# Antibody Fv variants against ribonuclease VapC

The target was ribonuclease VapC from Pseudomonadota.

Target sequence: MILLDTSVWIDHFRQKDAQVAAILQSGLALTHPFVIGELACGSLKSRTSILGLLGTLPQARAAREHEALFFIDRHKLMGQGIGYIDAHLLAATALTEGAKLWTRDKRLGALAQRLELAYLKAAH

Starting Fv, numbered sequentially along each chain: VH: QITLKESGPTLVKPTQTLTLTCTFSGFSLDTDGIAASWIRQPPGKALEWLASIFDFGLPLNNPSLKSRLTVTKDTSKNQVVLTMTNMDPVDTATYYCARLLISESGTFFFDIWGQGTLVTVSS VL: DIQMTQSPSSLSTSVGDRVTITCRASQDIRKRLAWYQQKPGKAPKLLIYAADTLQSGVASRFSGSGSGTDFTFTISSLQPEDVATYFCQQGYRFPFTFGQGTKLEIK

Folding the sequences together gives this model.
Amino acid sequence: MILLDTSVWIDHFRQKDAQVAAILQSGLALTHPFVIGELACGSLKSRTSILGLLGTLPQARAAREHEALFFIDRHKLMGQGIGYIDAHLLAATALTEGAKLWTRDKRLGALAQRLELAYLKAAH
Amino acid sequence: QITLKESGPTLVKPTQTLTLTCTFSGFSLDTDGIAASWIRQPPGKALEWLASIFDFGLPLNNPSLKSRLTVTKDTSKNQVVLTMTNMDPVDTATYYCARLLISESGTFFFDIWGQGTLVTVSS
Amino acid sequence: DIQMTQSPSSLSTSVGDRVTITCRASQDIRKRLAWYQQKPGKAPKLLIYAADTLQSGVASRFSGSGSGTDFTFTISSLQPEDVATYFCQQGYRFPFTFGQGTKLEIK
Repeated sequence: MILLDTSVWIDHFRQKDAQVAAILQSGLALTHPFVIGELACGSLKSRTSILGLLGTLPQARAAREHEALFFIDRHKLMGQGIGYIDAHLLAATALTEGAKLWTRDKRLGALAQRLELAYLKAAH
Repeated sequence: QITLKESGPTLVKPTQTLTLTCTFSGFSLDTDGIAASWIRQPPGKALEWLASIFDFGLPLNNPSLKSRLTVTKDTSKNQVVLTMTNMDPVDTATYYCARLLISESGTFFFDIWGQGTLVTVSS
Repeated sequence: DIQMTQSPSSLSTSVGDRVTITCRASQDIRKRLAWYQQKPGKAPKLLIYAADTLQSGVASRFSGSGSGTDFTFTISSLQPEDVATYFCQQGYRFPFTFGQGTKLEIK
């Protein structure tokens, strides 16, 4: 299962990404309440349909506030140039068995890779 | 008046690929907030949603059928195409095309259906 | 997947009677439920969406209620043309799923 970060969704809506479509078609996509929230703050074409569709997809297990704070401390995520939402996405990925995080953010991607949580875009 | 019509073969052999076309009349597939969908009903059994394709070009397939399904849309012809590989006798069903809408409250539902086409899978 | 279970499987009653069909979801679907009528040899017809909203052009004797996991479909006074199979459908989460149907007949 692959948790798609906000940046991946935004890029797909600007210019269709064949890998995003393949992940959805294979039933491998995960969402997260904070990713949906960030997309809802933006300008979306077909807003009702996009937010509605994201609401029907499986969600990664969202970390509770104390779980996210514990995760930040345990993995030394402070001072790494990521925000609280990013830390929540890493924590949710770790809490969801077999999940990997796909992001276009370089800093978040590097931390995800260090934690063995990164979706490695395979050249097939 | 808005109508949907399924077309394609009514008899296929096991292992063959089924291709069905749904043609929309009186409504554009390029309309925001809708999806074209395929649903099947085996004789005497429950309806099963197969796939939908949204106005933003995002296909969504029933995971129980995995990679057997491909749904494509041609907005210039106002058509949606279902391709289903490796057909088996258990896939014998009436195949419906339907329009999927979302309500203001977020309910997805199928408001307009085609008449359906019976596809029999047999040697 | 969210499983939709209908009760009863079949029902035989008289013209003018009140008909009640129930649908239970395996998890909370809020009010994101639709009801369909299917006559023999015909495609399903949408009657109700969002649990209780009557589709345009549908007779007022049809109604729906419920939220969460338990939903009810009602025909206030059965008419001869209402002989059909009735299905519920959840529109909350992928994959969208249907109840097994309730066959309604007249005695």

All structures and effects on binding described here were predicted by computation, not measured.

## Round 1: heavy-chain I102V

The heavy-chain swap I102V was predicted to be tolerated, performing about as well as the starting design, which remained the reference. In CDR-H3, Ile102 had rested against target Thr48 and Gly52, while valine met Thr48 and Ser49. The shorter branched side chain apparently traded one small contact for a comparable one on the same helix.

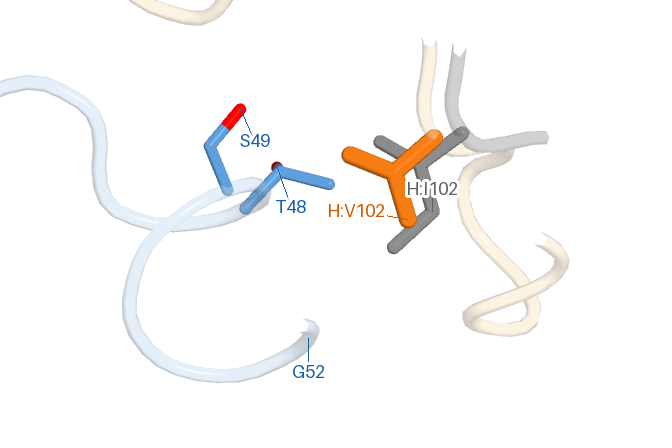
Heavy-chain I102V beside target Thr48, Ser49 and Gly52, with the old side chain gray, the new one orange and target residues blue. In every panel, a dashed line is a polar contact in that particular model; the discussion ignores those that don't recur across predictions.

## Round 2: heavy-chain D55S/L60Y

Predicted affinity was lower than the reference's with heavy-chain D55S/L60Y, and the pair was dropped. In CDR-H2, Asp55 had hydrogen-bonded to target Ser46, and Leu60 had lain against target Leu53. The variant could not be placed reliably on the target, so its contacts offered no explanation, and neither swap could be blamed alone.

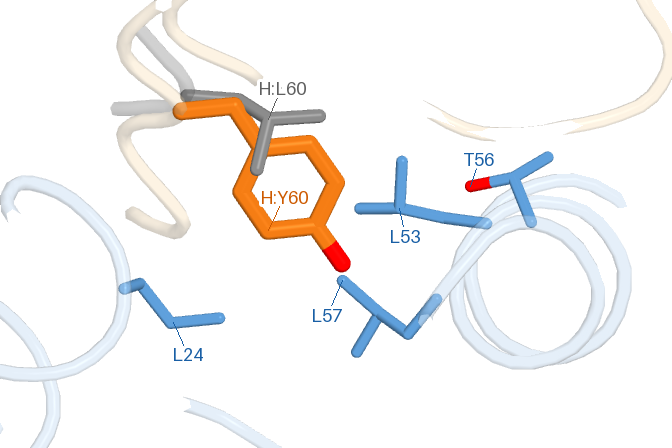
Heavy-chain L60Y with target Leu24, Leu53, Thr56 and Leu57.

## Round 3: heavy-chain F56H

Heavy-chain F56H was computed to be strongly favorable and became the reference. Phe56 in CDR-H2 had contacted target Ser46, Ser49, Ile50 and Leu53. Histidine instead leaned on target Phe13 and made a backbone hydrogen bond to target His12. Heavy-chain Asp55 gained packing against target Ser46, while heavy-chain Gly33 lost its backbone hydrogen bond to target Ser49. The smaller, more polar ring may have helped the loop settle against the target's His12 and Phe13.

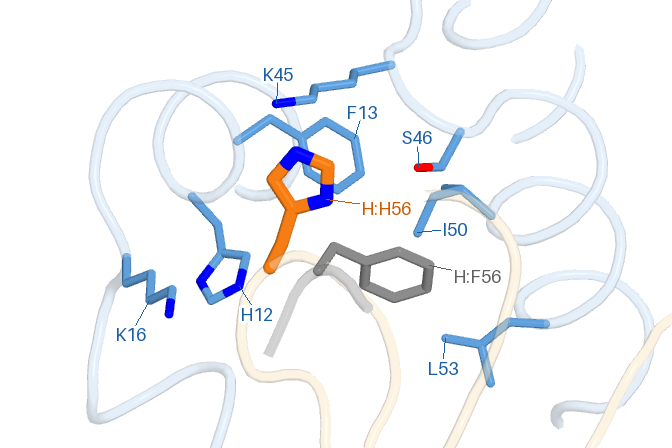
Heavy-chain F56H among target residues including His12, Phe13, Ser46, Ile50 and Leu53.

## Round 4: heavy-chain H56F/light-chain F96A

Combining heavy-chain H56F with light-chain F96A was predicted to be advantageous, and this variant became the reference. The restored heavy-chain Phe56 nestled among target Phe13, Ser46, Ser49 and Ile50. In CDR-L3, Phe96 had touched target Thr56, whereas alanine had no consistent partner. The pose shifted, and heavy-chain Asp32 left target Lys45 to hydrogen-bond with the Arg47 and Thr48 backbones and the Thr48 side chain. Heavy-chain Asp55 and Leu58 lost packing against target Ser46 and Trp9, respectively.

This design differed from the start only by light-chain F96A, which therefore accounted for its advantage over the start. Removing the ring plausibly let the Fv resettle with heavy-chain Asp32 at the beginning of a target helix, where exposed backbone NH groups suit a carboxylate.

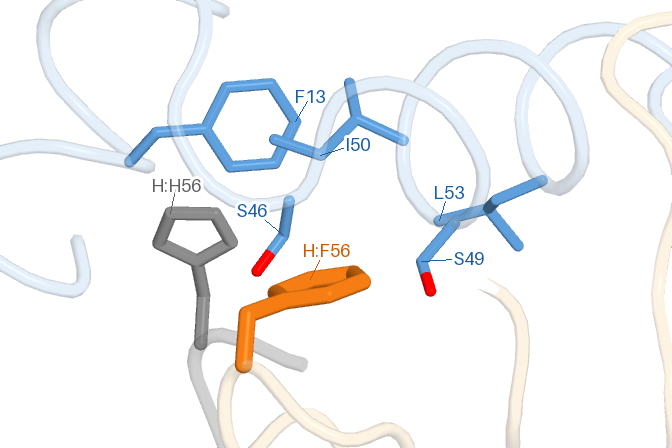
Heavy-chain H56F near target Phe13, Ser46, Ser49, Ile50 and Leu53, with the old binder overlaid on the new pose.

## Round 5: heavy-chain D55N

Heavy-chain D55N was expected to hurt badly and was not kept. Asp55 had hydrogen-bonded to target Ser46 and Ser49, but asparagine only grazed target Lys16. Heavy-chain Asp32 also exchanged its bonds to target Arg47 and Thr48 for a bond to Ser46. Since asparagine is almost the same size as aspartate, the charged carboxylate, a good acceptor for serine hydroxyls, was probably what mattered.

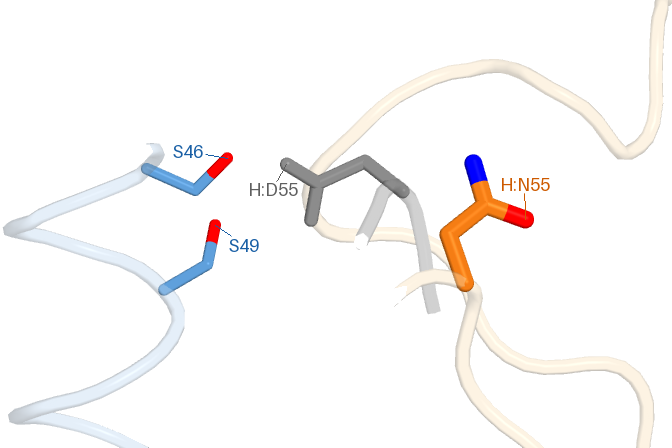
Heavy-chain D55N with target Ser46 and Ser49.

## Round 6: heavy-chain G106H/light-chain Y92N

Heavy-chain G106H together with light-chain Y92N was computed to be unfavorable, so the reference stood. In CDR-H3, Gly106 had skimmed target Gly52, Gly55 and Thr56, and histidine pressed against Gly55. In CDR-L3, Tyr92 had brushed target Gly55 and Thr56, and asparagine brushed only Thr56. Heavy-chain Glu104 lost its salt bridge to target Arg47 and its contacts with Thr48 and Leu51. That may have outweighed a new backbone hydrogen bond from heavy-chain Pro59 to target Gln25.

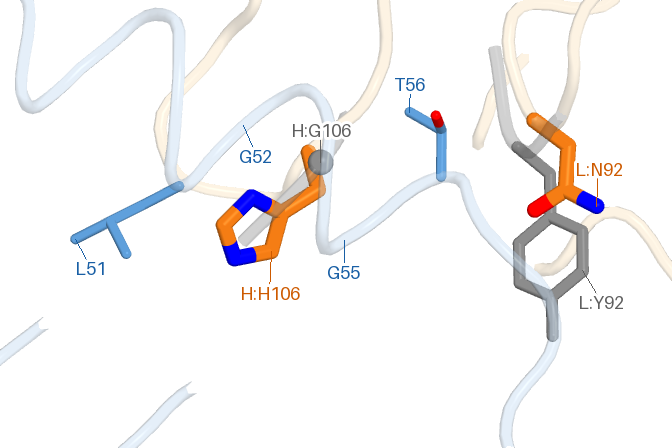
Heavy-chain G106H and light-chain Y92N near target Leu51, Gly52, Gly55 and Thr56.

## Round 7: heavy-chain G33S

With heavy-chain G33S, predicted affinity was far lower, and glycine was retained. Gly33 in CDR-H1 had made a backbone hydrogen bond to target Ser49, whereas serine sat against target Ser46. The neighboring heavy-chain Asp32 lost its hydrogen bonds to target Arg47 and Thr48. Even a small side chain seemed to prevent this loop's close approach to the end of the helix.

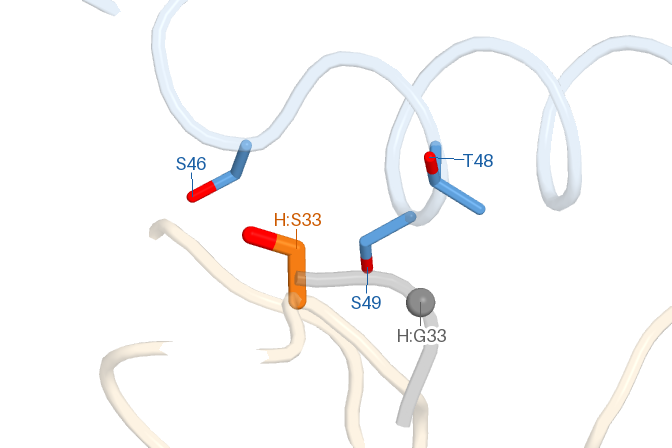
Heavy-chain G33S beside target Ser46, Thr48 and Ser49.

## Round 8: heavy-chain G106Y

The heavy-chain swap G106Y was predicted to be severely damaging and was discarded. Tyrosine lay against target Gly52 and Gly55, which glycine had only skimmed, but heavy-chain Glu104 again lost its hold on target Arg47, Thr48 and Leu51. Both rings tried at position 106 came with this loss, suggesting that bulk there displaced CDR-H3 from its salt bridge.

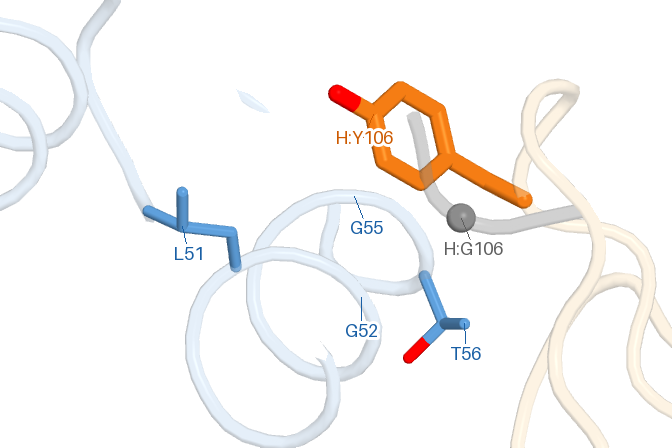
Heavy-chain G106Y with target Leu51, Gly52, Gly55 and Thr56.

## Round 9: heavy-chain F54V/G57A

Heavy-chain F54V/G57A was computed to be strongly unfavorable, leaving the reference unchanged. In CDR-H2, Val54 kept the contact that phenylalanine had made with target Leu53. Gly57 had scarcely reached target Lys16, while alanine met target His12 and Phe13 and formed a backbone hydrogen bond to His12. However, heavy-chain Asp55 lost its bonds to target Ser46 and Ser49, and heavy-chain Asp32 its bond to the target Arg47 backbone. The new contacts apparently failed to compensate, although the two swaps' effects could not be separated.

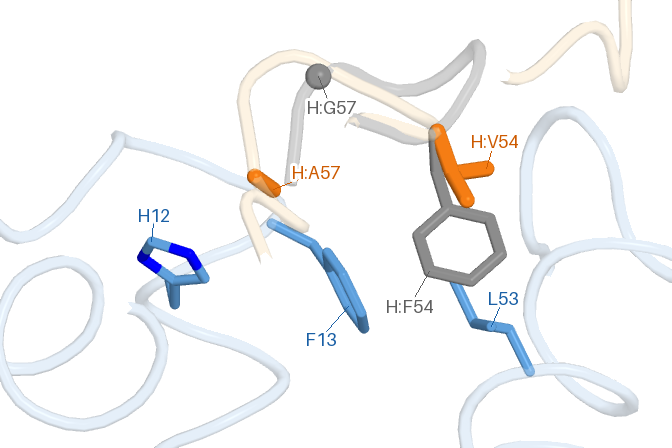
Heavy-chain F54V/G57A near target His12, Phe13 and Leu53, with the old binder overlaid on the new pose.

## Round 10: heavy-chain G57A/S105G

The heavy-chain pair G57A/S105G was expected to hurt and was not carried forward. Ala57 had no lasting target contact in place of glycine's faint one with target Lys16. In CDR-H3, position 105 just reached target Gly55 as either serine or glycine. These contacts did not explain the result, though removing one glycine and adding another could have altered the loops' preferred shapes.

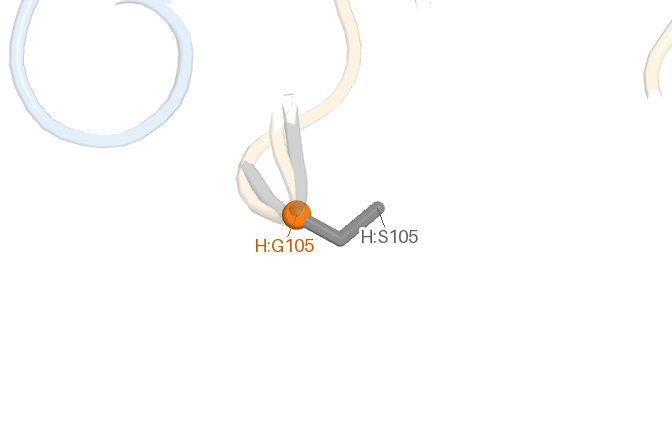
Heavy-chain S105G, with no target residue close enough to be drawn.

## Round 11: heavy-chain G57Q

Predicted affinity was lower for heavy-chain G57Q, so the reference held. Glutamine made fuller contact with target Lys16 than glycine had, and heavy-chain Phe56 gained a backbone hydrogen bond to target His12. Meanwhile, heavy-chain Asp32 lost its bonds to target Arg47 and Thr48. Every variant replacing Gly57 fell behind, consistent with CDR-H2 needing glycine's backbone freedom, though only this round changed that position alone.

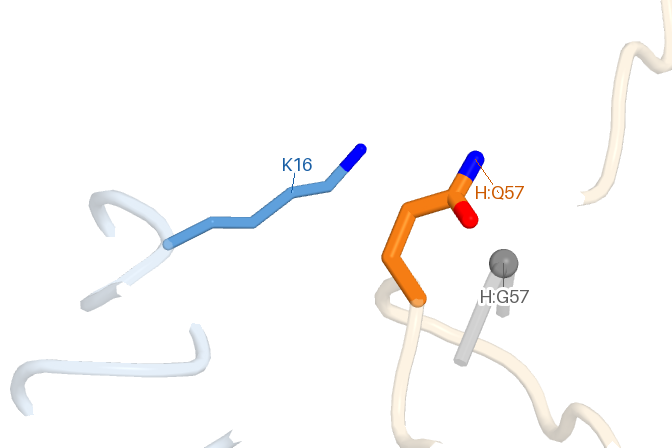
Heavy-chain G57Q beside target Lys16.

## Round 12: heavy-chain G33H/F108S

Heavy-chain G33H/F108S was predicted to be highly damaging and was set aside. His33 gave up glycine's backbone bond to target Ser49, instead touching target Lys45 and Ser46 and hydrogen-bonding to the latter. In CDR-H3, Ser108 kept only a trace of phenylalanine's contact with target Thr56. The pose moved, and heavy-chain Asp32 lost its bonds to the target Arg47 and Thr48 backbones. Crowding at position 33 would fit round 7, but losing the Phe108 ring may also have contributed.

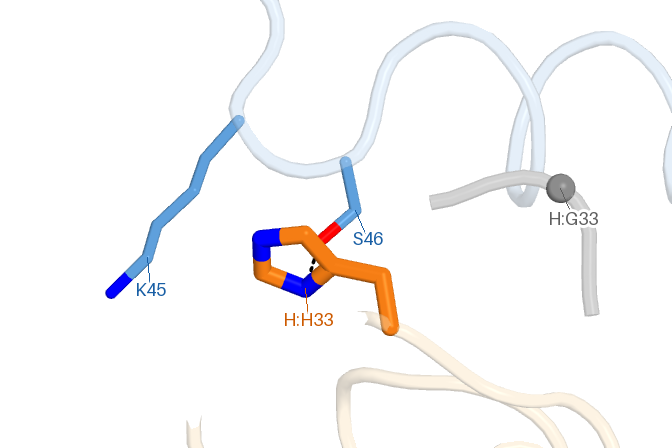
Heavy-chain G33H near target Lys45 and Ser46, with the old binder overlaid on the new pose.

## Round 13: heavy-chain L60I/N61G

For heavy-chain L60I/N61G, predicted affinity was much lower, and neither swap was kept. In CDR-H2, Leu60 had lightly touched target Gln25 and Leu53, while isoleucine settled against Leu53 and Leu57. Heavy-chain Asn61 had contacted target Gln25 and made a backbone hydrogen bond to it, whereas glycine bonded backbone to backbone with target Leu24. Heavy-chain Asp32, Phe56 and Leu58 lost interactions with target Arg47, Ser49 and Ala21, respectively, which suggested a costly rearrangement beyond the swapped sites.

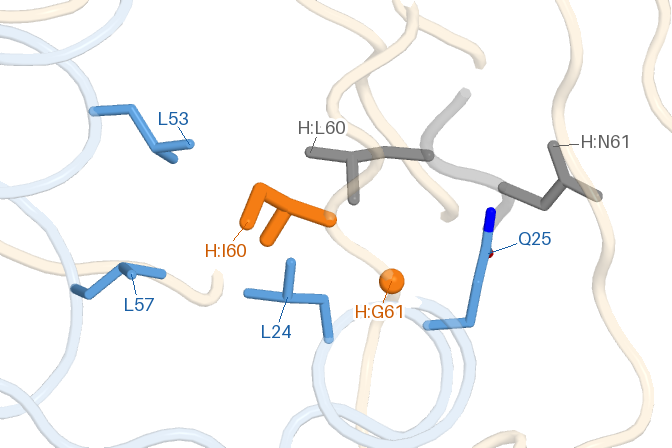
Heavy-chain L60I/N61G with target Leu24, Gln25, Leu53 and Leu57.

## Round 14: heavy-chain L60P

Heavy-chain L60P was computed to be roughly neutral, and the reference kept leucine. Proline rested on target Gln25, replacing leucine's glancing contacts with Gln25 and Leu53. Heavy-chain Asp55 lost its hydrogen bonds to target Ser46 and Ser49. Gains nearby may have offset this: heavy-chain Phe54 reached target Ser49, and heavy-chain Phe56 added contact with target Leu53 and a backbone bond to His12.

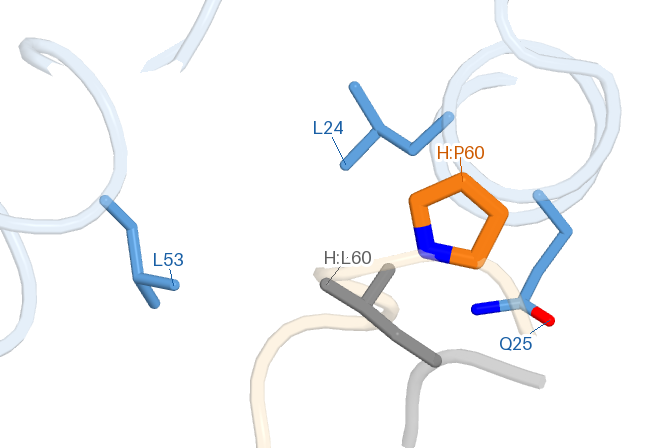
Heavy-chain L60P beside target Leu24, Gln25 and Leu53.

## Round 15: heavy-chain S103L

Heavy-chain S103L was expected to help and became the reference. At this CDR-H3 position, serine and leucine both made only marginal contact with target Thr48 and Gly52, so the contacts left the gain unexplained. One possibility was that the larger, hydrophobic side chain steadied the loop next to heavy-chain Glu104.

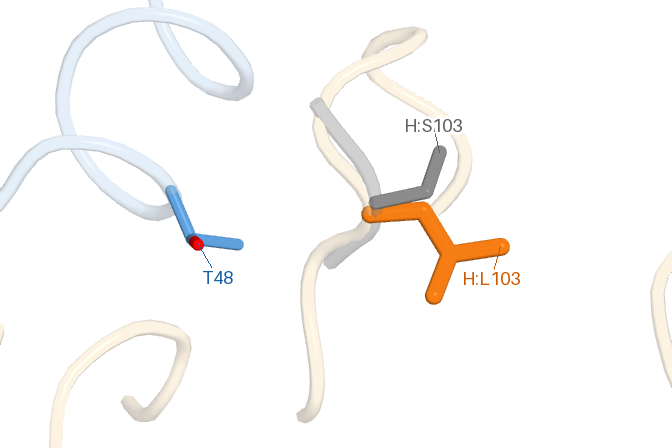
Heavy-chain S103L near target Thr48.

## Light-chain F96A/heavy-chain S103L

The round 15 design was the best overall. It carried light-chain F96A and heavy-chain S103L, its interface was modelled with confidence, and its predicted affinity was far higher than the start's.

Final sequence: VH: QITLKESGPTLVKPTQTLTLTCTFSGFSLDTDGIAASWIRQPPGKALEWLASIFDFGLPLNNPSLKSRLTVTKDTSKNQVVLTMTNMDPVDTATYYCARLLILESGTFFFDIWGQGTLVTVSS VL: DIQMTQSPSSLSTSVGDRVTITCRASQDIRKRLAWYQQKPGKAPKLLIYAADTLQSGVASRFSGSGSGTDFTFTISSLQPEDVATYFCQQGYRFPATFGQGTKLEIK

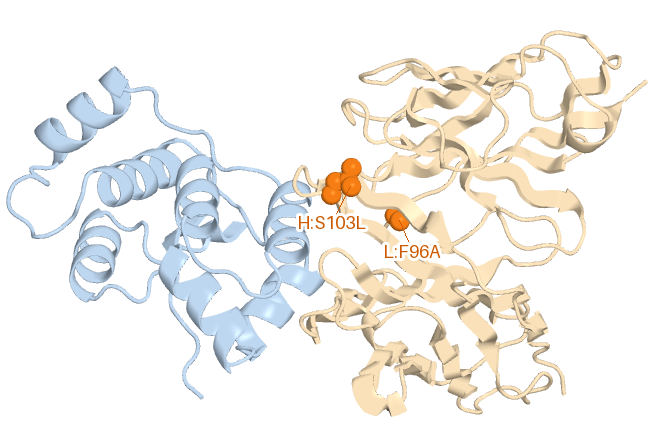
The whole final complex, with the target pale blue, the binder pale orange and the side chains changed by light-chain F96A and heavy-chain S103L as orange spheres.

## What the predictions favored against VapC

The predictions favored acidic side chains around target residues 46 to 49. Heavy-chain Asp32 capped the target helix at Arg47, Thr48 and Ser49, heavy-chain Asp55 bonded to target Ser46 and Ser49, and heavy-chain Glu104 paired with target Arg47. Asp32 and Glu104 were never swapped, so their importance was inferred from variants that disturbed their contacts.

Hydrophobic side chains covered the adjoining surface: heavy-chain Phe56 on target Phe13 and Ile50, heavy-chain Phe54 on target Leu53, heavy-chain Leu58 on target Ala21 and Leu24, and heavy-chain Phe108 and light-chain Phe94 on target Thr56. Heavy-chain Asn61 and light-chain Arg32 added hydrogen bonds to target Gln25 and Gly55, respectively.

Alanine was preferred to phenylalanine at light-chain 96, and leucine to serine at heavy-chain 103. Heavy-chain His56 was favorable alongside light-chain Phe96 but was never tried with Ala96. Heavy-chain Val102 and Pro60 were tolerated. The changes to avoid were neutralizing heavy-chain Asp55 and adding side chains at heavy-chain Gly33, Gly57 or Gly106, where new local contacts repeatedly came at the expense of the acidic residues' bonds to the target.